A binder at this site has to cover exposed hydrocarbon on a helix while also satisfying a neighboring glutamate, whose charge is costly to shield from water. The target was a bacterial cAMP-binding domain, of the kind found in CRP or the regulatory subunits of cAMP-dependent protein kinases, and the binder was a 126-residue nanobody. All structures and binding outcomes here were predicted, and none was measured.

Target sequence: MNTFFLANTQLFRGIREDEIAELLLCLGAYERKFQKGDVVFRAGSPVDEFGLVASGSVNIVVNLYWGNSIIFGHVGKGEVFAENYAVIPGKELLCDVIACEDTHIIFLNVKHVLTTCRKGCTYHNRILQNMLRISAQKNLNMSSRMIHTASKSLRERLLSYFSEQALEHGSAHFTIPFNRQQLADYLAVNRSAMSKELSKMQAEGLITYRKNEFILKEVVHDE

Starting nanobody: EVQLVESGGGLVQAGDSLRLSCTASGRTSGANFFAWFRQAPGKEREFVSVISRKSGVADYADSVRGRFSISADSAKNTVYLQMNSLKPEDTAVYYCAVLDPRRLTDFRRPESYAHWGQGTQVTVSS

Co-folded model of the target and the binder:
Amino acid sequence: MNTFFLANTQLFRGIREDEIAELLLCLGAYERKFQKGDVVFRAGSPVDEFGLVASGSVNIVVNLYWGNSIIFGHVGKGEVFAENYAVIPGKELLCDVIACEDTHIIFLNVKHVLTTCRKGCTYHNRILQNMLRISAQKNLNMSSRMIHTASKSLRERLLSYFSEQALEHGSAHFTIPFNRQQLADYLAVNRSAMSKELSKMQAEGLITYRKNEFILKEVVHDE
Amino acid sequence: EVQLVESGGGLVQAGDSLRLSCTASGRTSGANFFAWFRQAPGKEREFVSVISRKSGVADYADSVRGRFSISADSAKNTVYLQMNSLKPEDTAVYYCAVLDPRRLTDFRRPESYAHWGQGTQVTVSS
């Protein structure tokens, strides 16, 4: 476990590097290695530990009855997963957590996170504050996704997403963090149908695009 | 220069107790994380226990939890392993080790430890 790396993660934000080793012992931390395709946590199981990705990445995956999969989320280096399930006793995971590549994960015991291992441990309170901040940010991100997908046609979902991207970047010219399959999964639409809709929107003069780069165009309104 | 000296090993009967000591000198006298490992003949070194001298926080291997207790005396630069209810399976050479924070991958892995004592033999007869 690299203490310099950990000091720069959101979970350990505001904790001195030289104090992180003490805290890792207090939190019951340990590291495991996974290979691409390994199941880290299985759907239907409760967990009392959560993970921090030290290197590599994991996907949050829903497996459908017919064998296809939907990627619900992606968790990269320095990010945590399963913490929301771990803090709720007996709550069963709704999704599998699967390694996308060779991945190192630091596991933390939720009981040790929620209770001080000794009286007056001020760094333990910092971990709790950081977890609340992480959970709040994840909640805000989910709310944004719901805004884009709630009761909307394919075109409306795309326009809503592009409108938010333009606002966030302060520009009608921006890049998105998704390839076509990832964008379709994010918006809960069929990729082929989305590609057709993007072509229509470009032909109508609403956008131009190349790969993950988009330019929103002003359209002269009919009167 | 850097020395860890274990003592307190010996031959005992199953069910007996022993207390091992590890005294640090030189640069290790100021070290924080001390661990005990053990090695039975033909086996790899196995984690037993670790303690932070700063906080007193400790961890144990499942095989010894509830029977062994690790403690520290900062005044004497000494770490102790109290071993109660000893079993023949506890027979091994017991090593004291000091964590190198720059090498920390896991408190339970020998690779995280930079300095090792020579070991003290514990033999538990049935």

Numbering is sequential along each chain, with no antibody scheme. At the start, the binder's N32 (CDR1), S52 and S55 (CDR2) hydrogen-bonded to target E22. Binder residues F33, V57, L104 and F107 covered the target's helical A21, L24 and L25, and the L104 backbone paired with that of target M1. Each variant was compared with the best design so far, the working design.

The first mutation, D106H, replaced a CDR3 aspartate that only grazed target M1 and Y30. Its predicted effect on binding was strongly unfavorable. The variant could not be placed reliably on the target, so no contacts explained the drop, though the ring may have fitted poorly.

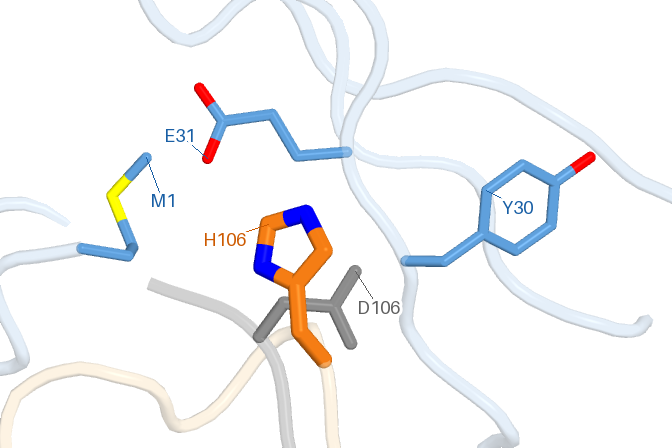
D106H is shown with the old side chain in gray, the new one in orange, and target M1, Y30 and E31 in blue. Only one of the repeated predictions is pictured each time, with dashes for its possible hydrogen bonds; the text counts only contacts that most of the models share.

R102E reversed the charge of a CDR3 residue with no consistent target contact. With it in place, the binder was predicted to outbind the working design, and the mutation was kept. E102 had no stable contact either, but binder T105 gained a backbone hydrogen bond with target E31, a strand residue, while L104 left target A21. The benefit was probably indirect, through the way the loop sat.

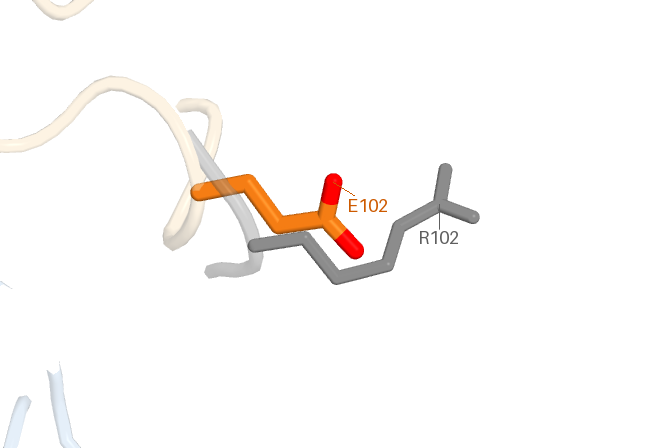
R102E is shown, with no target residue near enough to draw.

P101F changed a CDR3 proline that lightly brushed target M1. Set against the working design, this variant was a stronger binder in the model and was carried forward. F101 lay against target T3, A21 and L24, so its ring likely buried nonpolar surface that proline could not reach.

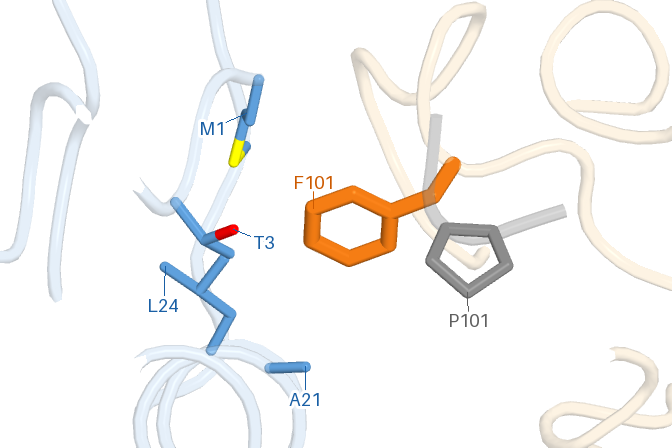
P101F is shown with target M1, T3, A21 and L24.

V57A trimmed a CDR2 valine resting on target L25 and C26. The binding prediction came out neutral, and valine stayed. Alanine only skimmed those residues and target R118, suggesting that the valine's packing contributed little.

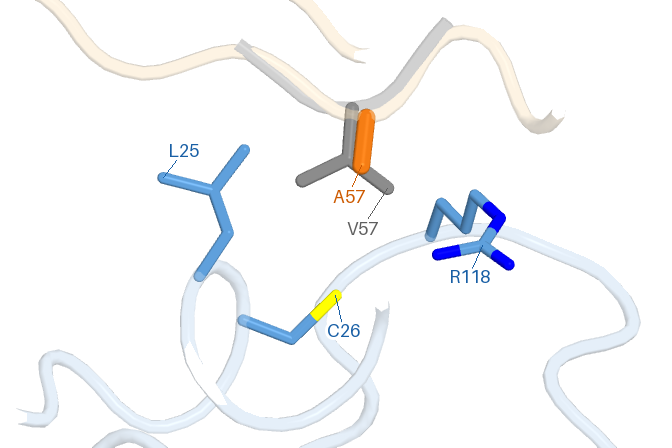
V57A is shown with target L25, C26 and R118.

K54Y replaced a CDR2 lysine that formed a salt bridge with target D18 and leaned on E22. With tyrosine there, the binder was predicted to fall far short of the working design. No dependable binding arrangement emerged, which left the lost charge and added bulk as plausible but unconfirmed causes.

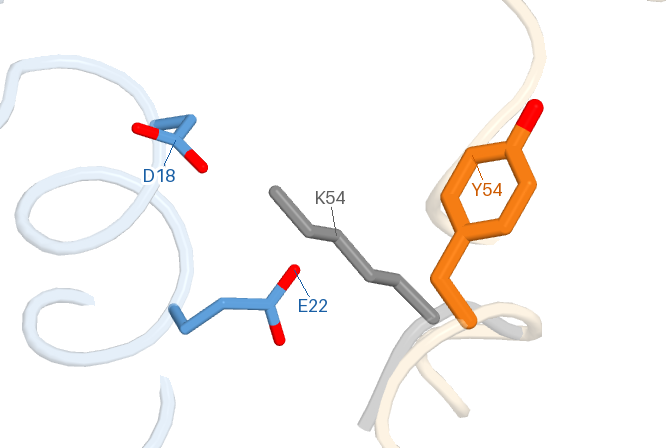
K54Y is laid onto the earlier design's pose, beside target D18 and E22.

F101K put lysine in place of the ring covering target T3, A21 and L24. This variant was modelled as a weaker binder than the working design. K101 found no lasting contact, and the salt bridge between binder D106 and target R32 disappeared. A charged, flexible side chain presumably suited this largely nonpolar patch poorly.

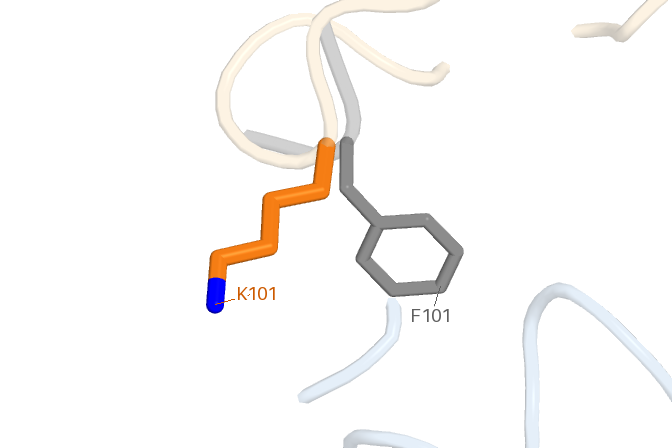
F101K is shown with the old binder laid onto the new pose and no target residue within drawing range.

S55Y enlarged a CDR2 serine that touched and hydrogen-bonded to target E22. The computed call on binding was unfavorable. Tyrosine packed against target E22 and R118 and made a backbone hydrogen bond to R118, but the hydrogen bond to E22 was lost, as was the binder's D106 salt bridge. The long side chain probably carried its hydroxyl beyond the carboxylate.

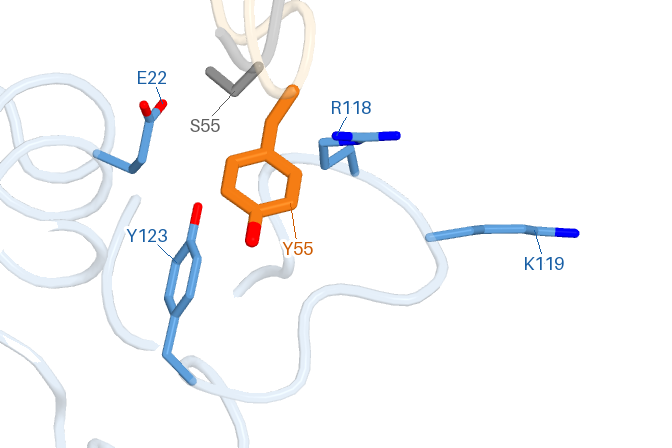
S55Y is shown with target E22, R118, K119 and Y123.

T105V swapped a hydroxyl for a methyl on the CDR3 residue whose backbone paired with target E31. With valine in place, the binder was expected to underperform the working design. The pose shifted: V105 paired its backbone with target M1 and touched L24, while binder R103 reached target T3, F4 and E17. Meanwhile F101 left target T3 and L24, and L104 lost its bond to M1. Threonine may have favored the loop arrangement that kept F101 seated.

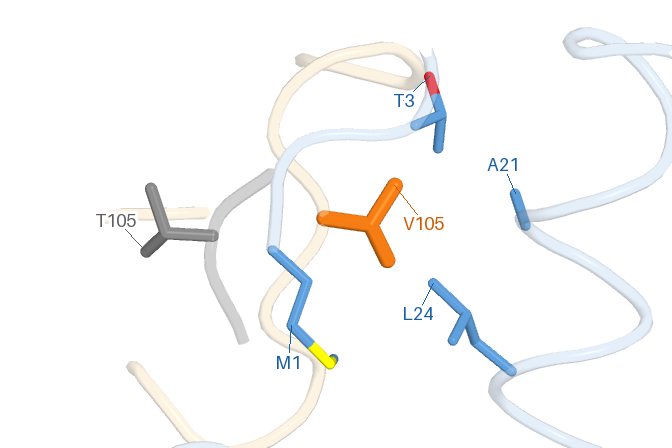
T105V is shown near target M1, T3, A21 and L24, with the old binder laid onto the new pose.

D106Y replaced the aspartate that by now lay against target Y30 and formed a salt bridge with R32. Against the working design, this variant was a far weaker predicted binder. Tyrosine kept the Y30 contact without the bridge. Taken with the histidine result, that suggested rings were hard to accommodate here.

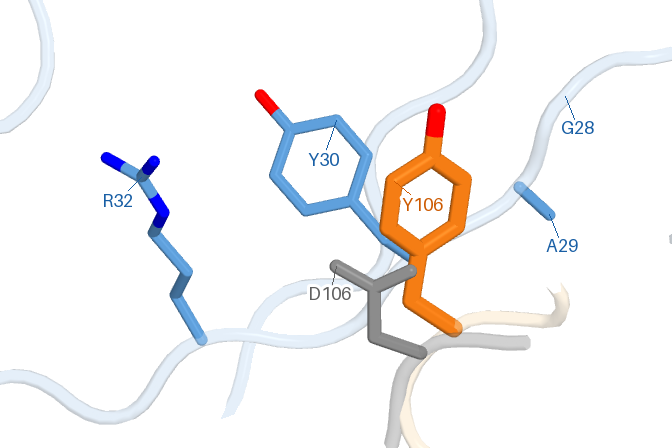
D106Y is shown with target G28, A29, Y30 and R32.

F33V shrank the CDR1 side chain spanning target A21, E22 and L25. The prediction for binding was sharply unfavorable. Valine made no persistent contact, and both the S52 hydrogen bond to target E22 and the D106 bridge to target R32 vanished. It was probably too short to brace the binder against the helix.

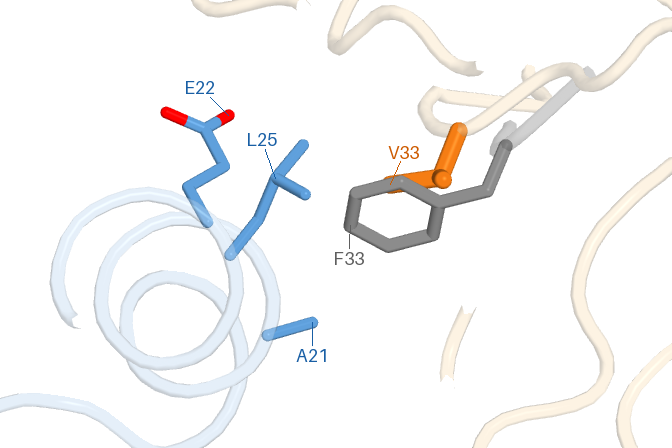
F33V is shown with target A21, E22 and L25.

D106N removed the charge from the aspartate contacting target Y30 and R32. With asparagine in place, the binder was predicted to match the working design, which kept D106. N106 still touched Y30 but formed no salt bridge. The bridge therefore looked dispensable, pointing to size or shape as the trouble with histidine and tyrosine.

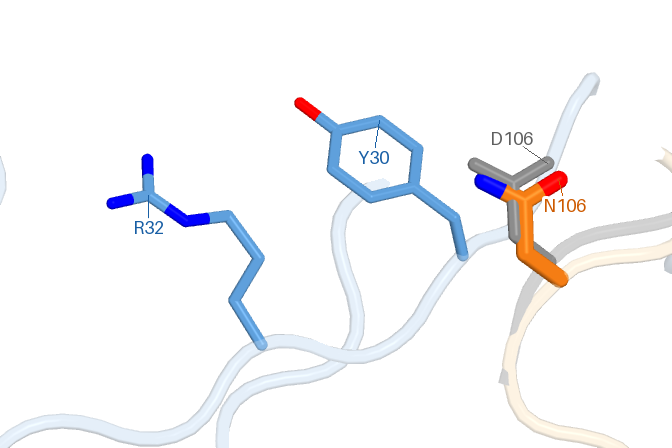
D106N is shown with target Y30 and R32.

F107W enlarged the CDR3 ring sitting on target L24 and L25. The variant was computed to bind much more weakly than the working design. Tryptophan touched the same leucines, but the D106 bridge to target R32 was lost. Since D106N had tolerated that loss, the contacts did not explain the result, though the larger ring may have displaced the loop.

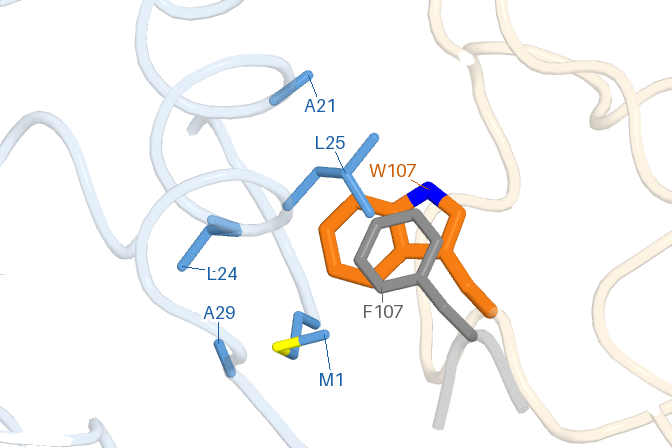
F107W is shown with target M1, A21, L24, L25 and A29.

K54H revisited the lysine that paired with target D18 and lay along E22. Its modelled effect on binding was strongly unfavorable. Histidine lost the salt bridge and scarcely reached E22. Like tyrosine, this mostly neutral ring apparently could not stand in for a long, positively charged side chain.

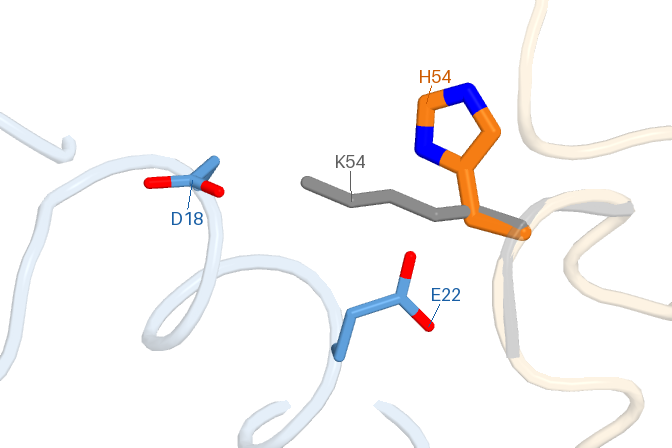
K54H is shown with target D18 and E22.

L104W replaced a CDR3 leucine that met target M1 through packing and a backbone hydrogen bond. With tryptophan there, the binder was predicted to outbind the working design, and the mutation was adopted. W104 spread across target M1, L24, A29 and Y30, while binder F101 took over the backbone pairing with M1. The broad indole likely filled space between the helix and the following strand.

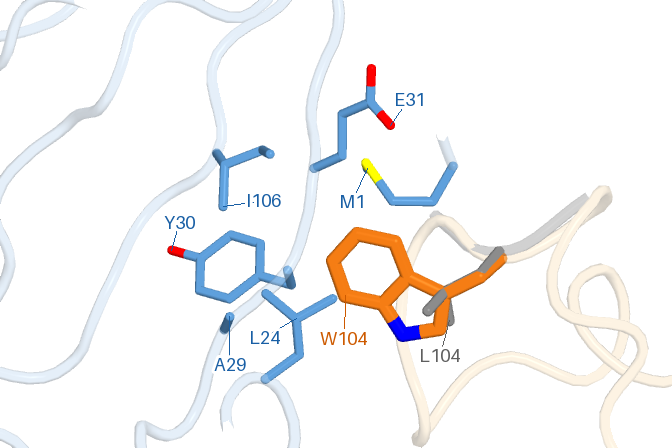
L104W is shown with target M1, L24, A29, Y30, E31 and I106.

E102F changed the CDR3 glutamate, which now just grazed target M1. Compared with the working design, this variant was a far weaker binder in the prediction. F102 had no regular target contact, and binder R109 stopped packing against target R32. These small changes hardly explained the drop, again hinting at an indirect role for glutamate.

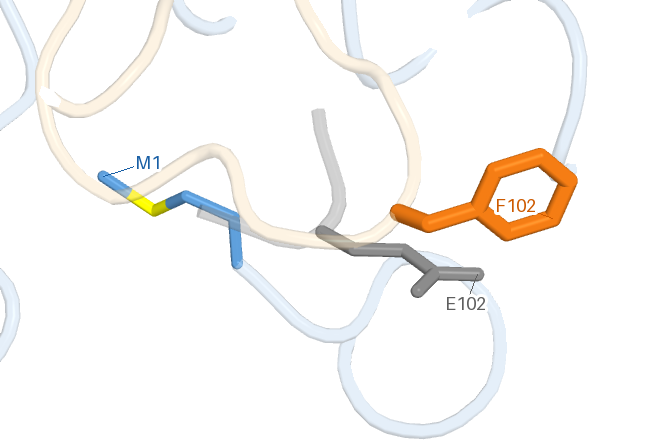
E102F is shown with target M1.

S52G removed a CDR2 side chain that hydrogen-bonded to target E22. The computed binding call was neutral, and serine was retained. Glycine made only glancing contact with target E22 and L25, and binder N32 also lost its bond to E22. New packing of S55 against target E22 and W104 against target I106 may have compensated.

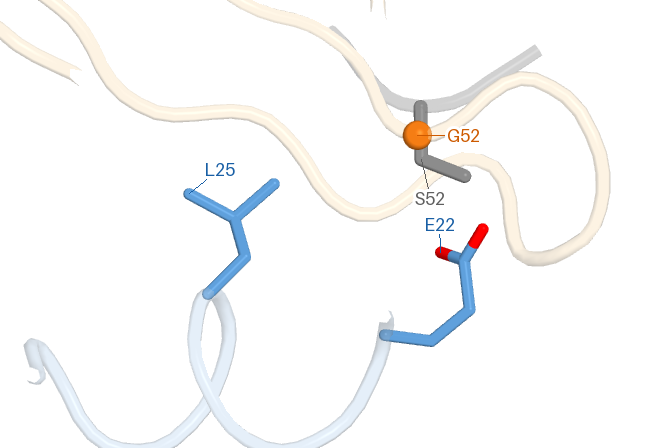
S52G is shown with target E22 and L25.

F33I put a branched side chain in place of the ring over target A21, E22 and L25. With it, the binder was expected to roughly equal the working design, so F33 stayed. Isoleucine touched those residues only lightly, but binder V50, S52 and F101 gained packing against target L25, E22 and I20, respectively. Being slightly longer than valine may have let it support this resettling.

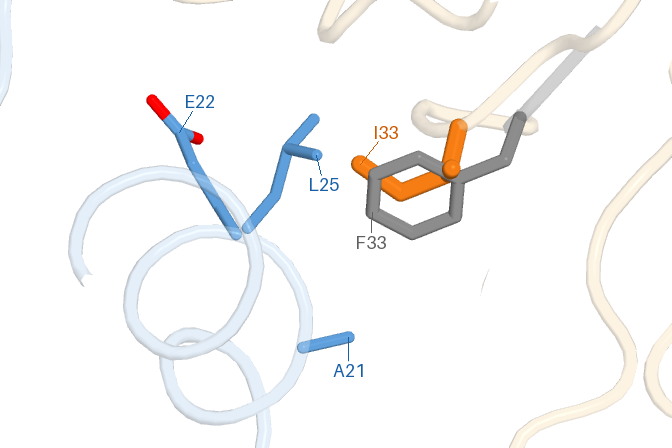
F33I is shown with target A21, E22 and L25.

The best design overall carried R102E, P101F and L104W, all in CDR3. It was predicted to bind far better than the starting nanobody, with a confidently modelled interface.

Final nanobody: EVQLVESGGGLVQAGDSLRLSCTASGRTSGANFFAWFRQAPGKEREFVSVISRKSGVADYADSVRGRFSISADSAKNTVYLQMNSLKPEDTAVYYCAVLDFERWTDFRRPESYAHWGQGTQVTVSS

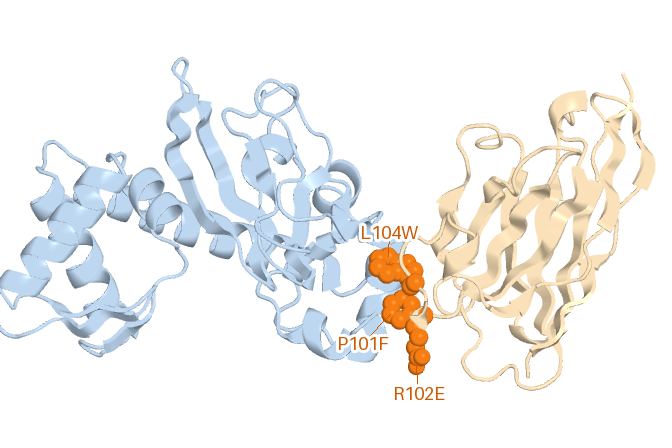
The final complex is shown with the target in pale blue, the binder in pale orange and the mutated side chains as orange spheres.

For this target, the predictions favored aromatic cover over the nonpolar surface around M1, A21, L24, L25 and A29, supplied by the binder's F101, W104 and F107. Size had to suit each position: tryptophan helped at 104 but hurt badly at 107, and position 33 accepted phenylalanine or isoleucine but not valine.

Around that core, they favored the binder's S55 hydrogen-bonding to target E22, T105 pairing with the backbone of target E31, and a compact aspartate or asparagine at 106. Lysine was preferred at 54, although its bridge to target D18 was not a steady feature of the final model, and glutamate at 102, despite little direct contact. Binder positions 52 and 57 each tolerated trimming. The changes to avoid were rings at 54, 55, 102 and 106, lysine at 101 and valine at 105.